# Substitutions in a nanobody designed against nuclear transport factor 2

Target, nuclear transport factor 2 from Oligohymenophorea: MNPAQTIAQQFLQQYYQTLMTNKMGLIQFYTDASHMTYGGQQHDGLKQINEKLESLAFQKIVYKIDDMDVQPGALENSLFIFVTGQLQMDDAETYKFSQSFQILPNGQGGLYVHNDIFRLVY

Starting nanobody: QLQLVESGGGLVQAGGSLRLSCTASGSAFGMGWFRQGPGKEREFVASIFIESGSTYYADSVKGRFTISRDNAKNTLYLQMNSLKSEDTAVYYCAAGDGLVINEKNTHWGKGTRVTVSS

The target site combines a helical surface (P3, T6, I7, Q10, F11, Q14, Q28, F29), the strand residues P105 and L111, the loop between them, and another loop carrying E76 and N77. Numbering runs sequentially along each chain, not by an antibody scheme. All structures and binding outcomes here come from a structure prediction model, and none has been measured experimentally.

## 1. Position 49

The first design substitutes F to T at position 49, where the binder's ring lies against target I7 and L111. The modelled interface deteriorates sharply, and the nanobody cannot be placed reliably. Threonine is probably too small and polar to cover this hydrophobic patch.

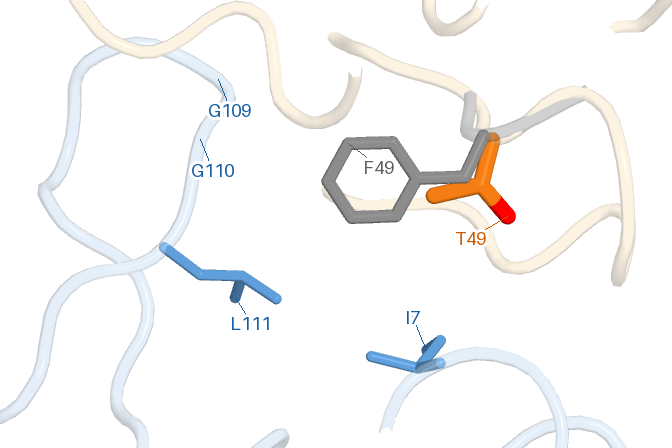
F to T at position 49, overlaid on the earlier pose, with the old side chain gray, the new one orange, and target I7, G109, G110 and L111 blue. Each close-up shows one of several predicted models, with close polar atoms joined by dashes; only those that persist from model to model count as bonds in the text.

## 2. Position 52

S to L at position 52 enlarges a residue nestled against target P3, T6 and I7. The predicted effect is strongly negative. No dependable binding geometry emerges, possibly because leucine lacks room so close to the helix.

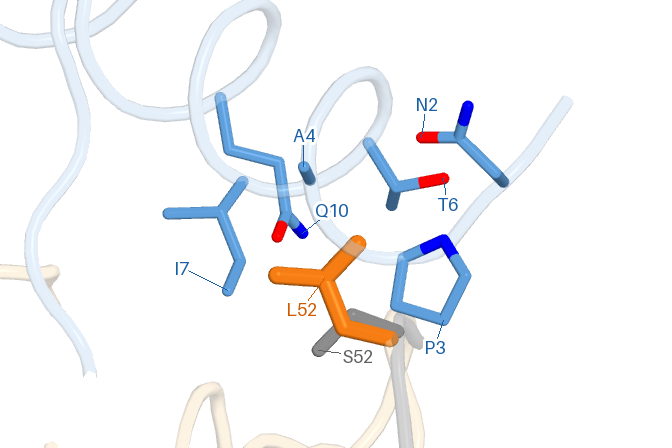
S to L at position 52, overlaid on the earlier pose beside target P3, T6 and I7.

## 3. Positions 51, 52 and 99

This design combines E to D at position 51, S to D at position 52 and L to A at position 99. Binder E51 hydrogen-bonds to target Q10, S52 meets the same helix, and L99 touches target Q10 and F11 while its backbone bonds to Q14 and L111.

Affinity is expected to fall steeply, and the pose becomes uncertain. Shorter reach, added charge and lost hydrophobic surface could each contribute.

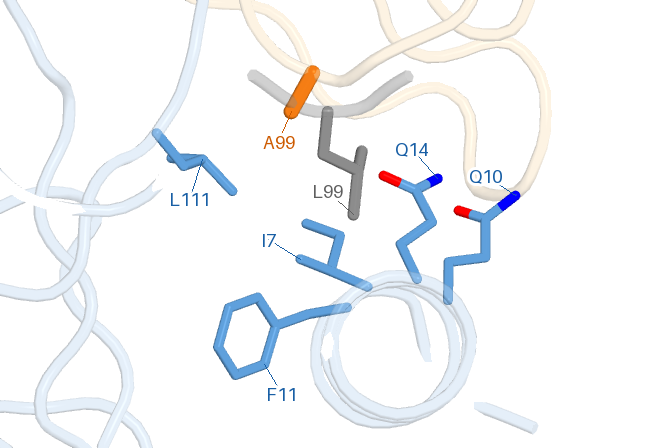
L to A at position 99, overlaid on the earlier pose near target Q10, F11, Q14 and L111.

## 4. Position 98

G to T at position 98 adds a side chain where the binder only grazes target Q14. The modelled interface improves, and this becomes the working design. T98 brushes target Q14 and Q28, while binder Y56 loses contact with target P105. These contacts do not explain the gain.

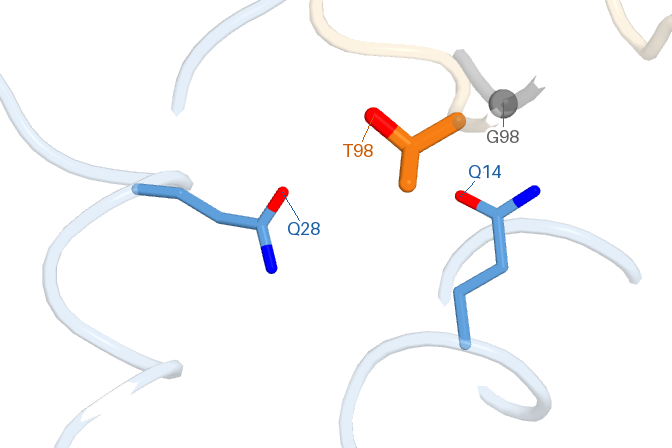
G to T at position 98, with target Q14 and Q28.

## 5. Position 96

G to F at position 96 alters a residue with no consistent target contact. The predicted effect is positive, and the substitution is kept. F96 also stays clear of the target, but binder L99 gains contact with target Q14 and binder V100 with target Q28, while binder F49 loses one with target G110. The benefit may come indirectly, through the shape of the binder loop.

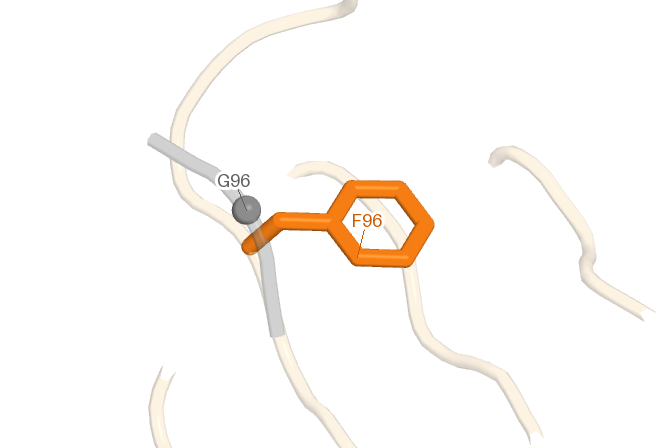
G to F at position 96, with no target residue near enough to draw.

## 6. Positions 29, 49 and 56

The substitutions are F to N at position 29, F to V at position 49 and Y to Q at position 56. The original rings rest, respectively, on target Q10, on I7 and L111, and on N77 and L111.

The modelled interface deteriorates greatly. Q56 touches target P105 and G109 and hydrogen-bonds to the G110 backbone, but binder N29 and V49 scarcely reach the target. The new polar contacts apparently cannot replace the aromatic packing.

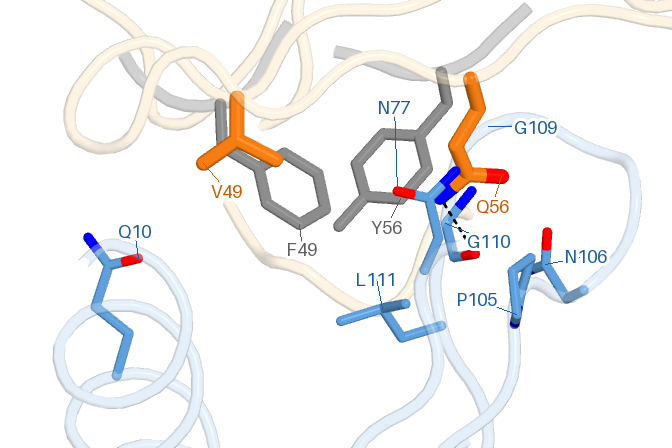
Y to Q at position 56 and F to V at position 49, with target Q10, N77, P105, G110 and L111.

## 7. Position 105

N to S at position 105 shortens a binder residue that skims target Q28. Predicted affinity is essentially unchanged, and the working design keeps asparagine. Serine makes no lasting contact, suggesting a peripheral position.

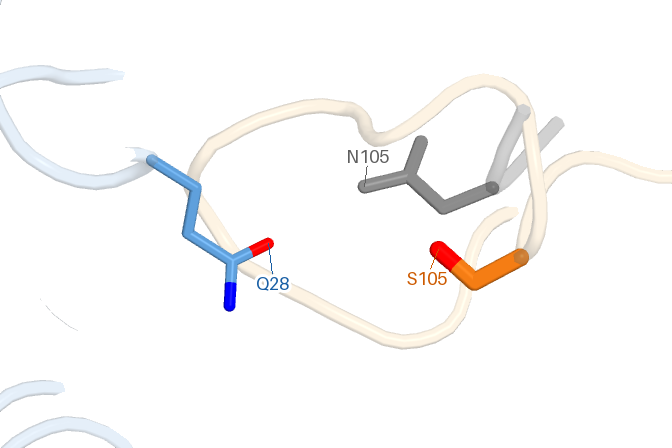
N to S at position 105, with target Q28.

## 8. Position 99

L to I at position 99 moves the branch point of a side chain that now touches target F11, Q14 and L111. The substitution is expected to enhance affinity and is carried forward.

I99 keeps the backbone hydrogen bonds and sits against target F11, F29 and L111, a hydrophobic cluster its shape may fit better. The gain comes although binder K62 loses its salt bridge to target E76, and binder V100 its contact with target Q28.

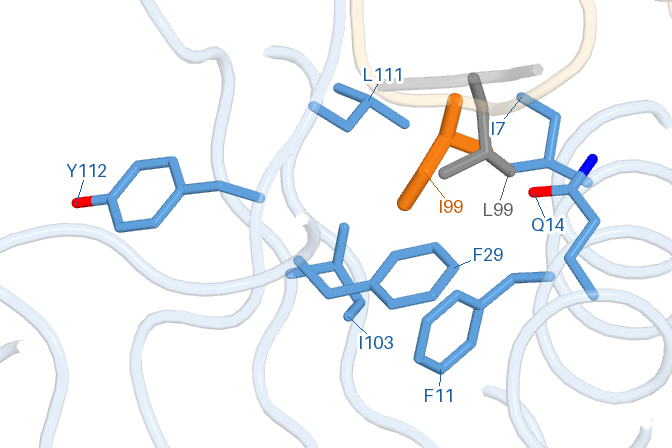
L to I at position 99, with target F11, Q14, F29 and L111.

## 9. Positions 49, 54 and 98

This design makes F to W at position 49, S to Y at position 54 and T to L at position 98. F49 covers target I7 and L111, S54 lightly touches target P3 and I7, and T98 now rests on target Q14.

The predicted effect is large and negative. W49 and L98 retain those partners, and Y54 meets target I7 and hydrogen-bonds to N77, but binder E51 stops packing against target T6 and Q10. The combined bulk may displace neighboring contacts.

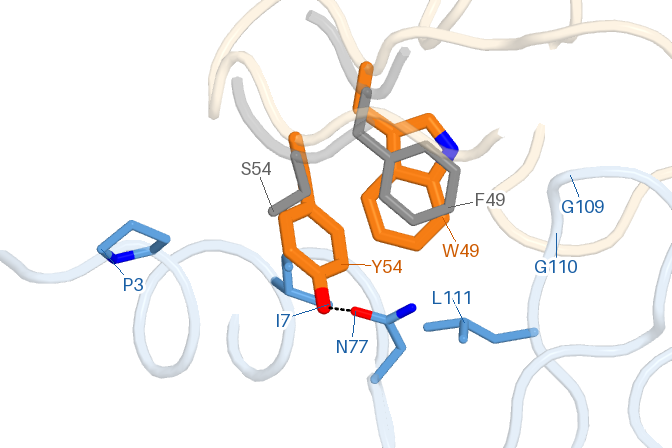
F to W at position 49 and S to Y at position 54, with target P3, I7, N77 and L111.

## 10. Positions 97, 98 and 101

D to Q at position 97 accompanies T to G at position 98 and I to S at position 101. D97 grazes target Q14, T98 lies against it, and I101 contacts target G109 and G110.

The modelled interface improves, and all three enter the working design. Q97 and G98 make little or no contact, whereas S101 hydrogen-bonds through its backbone to target N106 and also bonds to the backbone of target Q108. The salt bridge to target E76 returns. A small polar residue plausibly suits the loop's exposed backbone, although serine's contribution is not isolated.

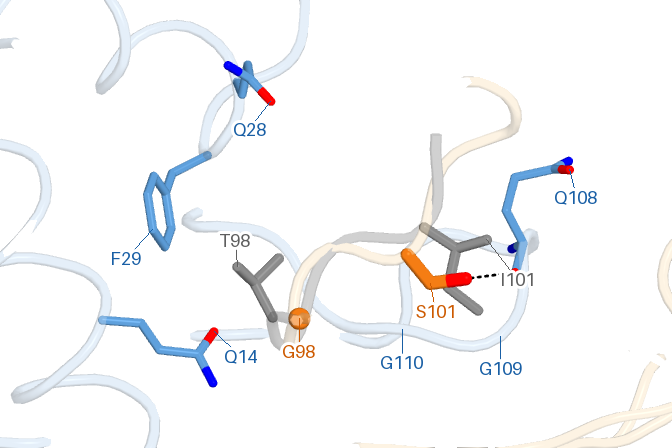
I to S at position 101 and T to G at position 98, with target Q14, Q108, G109 and G110.

## 11. Position 52

S to Q at position 52 lengthens the side chain facing target P3, T6 and I7. This is expected to reduce affinity. Q52 no longer touches target P3, and binder E51 loses its packing and its hydrogen bond to target Q10. As with leucine, crowding is the likely cause.

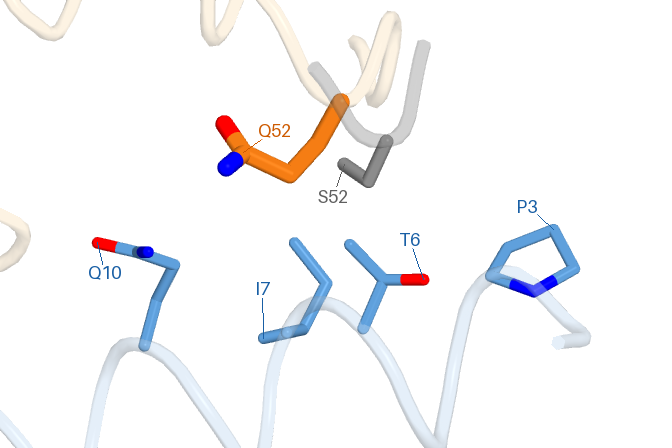
S to Q at position 52, with target P3, T6, I7 and Q10.

## 12. Positions 29, 49 and 100

The design carries F to Y at position 29, F to Y at position 49 and V to F at position 100. Their respective target partners are Q10; I7, G110 and L111; and Q28 and F29.

The modelled interface deteriorates markedly. These contacts all persist except the one with target G110, so they leave the size of the loss unexplained.

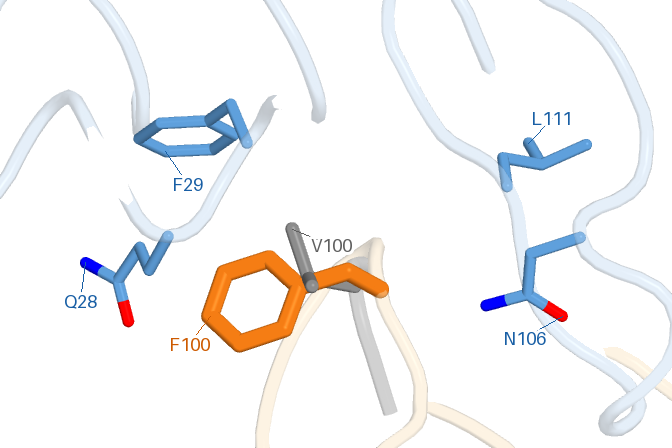
V to F at position 100, with target Q28, F29, N106 and L111.

## 13. Position 29

F to Q at position 29 replaces the binder ring lying on target Q10. A large reduction in affinity is predicted. Q29 hardly reaches Q10, and binder S101 loses its bond to target Q108, among other shifts. The ring may offer a broad packing face that steadies the wider interface.

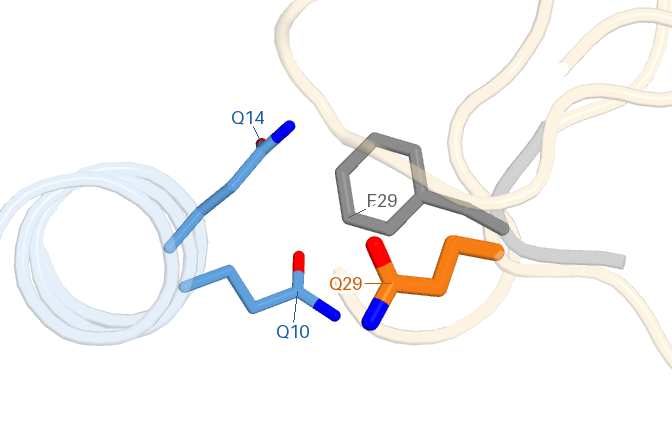
F to Q at position 29, with target Q10 and Q14.

## 14. Position 49

F to M at position 49 puts a flexible hydrophobic chain in place of the ring on target I7, G110 and L111. The predicted effect is negative. M49 keeps the first two partners but misses L111, suggesting that shape matters alongside hydrophobicity.

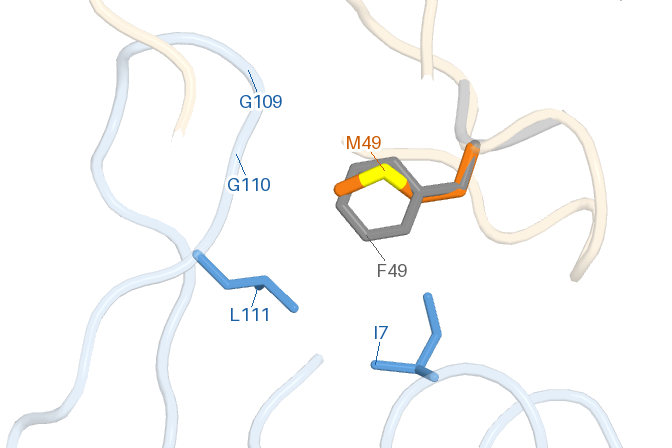
F to M at position 49, with target I7, G110 and L111.

## 15. Positions 29, 49 and 99

F to M at position 29 joins F to T at position 49 and I to M at position 99. Together the original residues cover target I7, Q10, F11, Q14, G110 and L111. The modelled interface deteriorates severely, leaving no trustworthy pose. T49 alone does the same to the starting design, so the methionines cannot be judged.

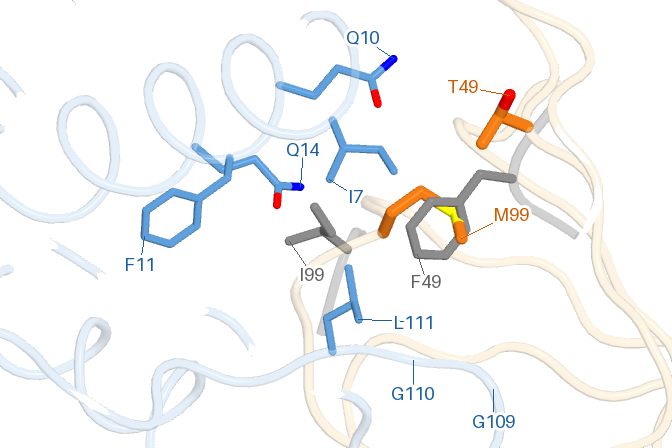
I to M at position 99 and F to T at position 49, overlaid on the earlier pose near target I7, F11, Q14 and L111.

## 16. Positions 29, 51 and 101

This design has F to N at position 29, E to S at position 51 and S to Y at position 101. Binder F29 and E51 both engage target Q10, while S101 bonds to target N106 and Q108.

Expected affinity drops substantially. N29 loses contact, S51 keeps only the hydrogen bond to target Q10, and Y101 leans on target Q108 without serine's bonds. Losses at both helix and loop probably contribute.

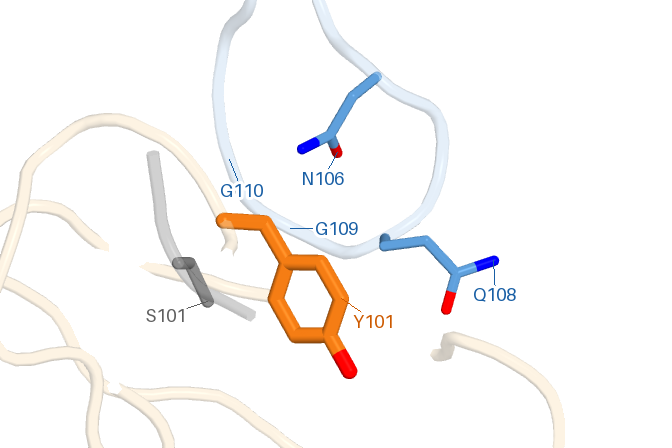
S to Y at position 101, with target N106, Q108, G109 and G110.

## Resulting design and target preferences

Design 10 is the best overall, with a confidently modelled interface that is greatly improved over the start. It carries G to F at position 96, D to Q at position 97, L to I at position 99 and I to S at position 101.

Final sequence: QLQLVESGGGLVQAGGSLRLSCTASGSAFGMGWFRQGPGKEREFVASIFIESGSTYYADSVKGRFTISRDNAKNTLYLQMNSLKSEDTAVYYCAAFQGIVSNEKNTHWGKGTRVTVSS

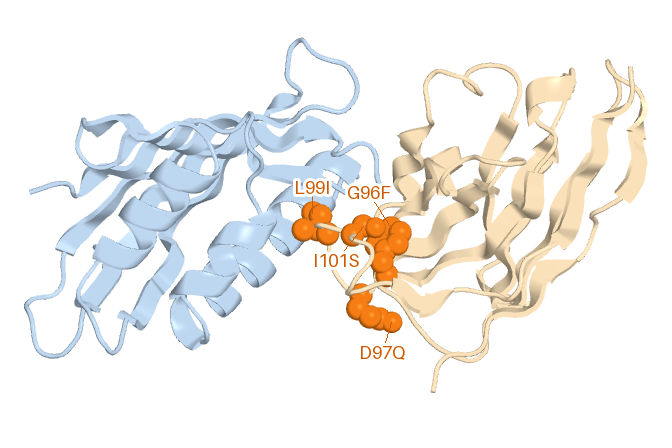
The final complex, with the target pale blue, the binder pale orange and side chains that differ from the start as orange spheres.

The predictions favor phenylalanine at binder position 49, covering target I7 and L111, and at position 29, against target Q10. At position 99 they prefer isoleucine to leucine, with its side chain on target F11 and its backbone bonded to target Q14 and L111. Position 52 does best with a small serine. Serine also appears to suit position 101, beside the target's glycine-rich loop, though that evidence comes from combined substitutions. Phenylalanine at position 96 helps without steady target contact.

Around this core, binder F44 and S47 hold the same loop, E51 bonds to target Q10, Y56 covers target N77 and P105, V100 meets target Q28 and F29, and K62 pairs with target E76. The predictions argue against enlarging position 52, placing a polar amide at position 29, or exchanging the ring at position 49 for a small or flexible side chain.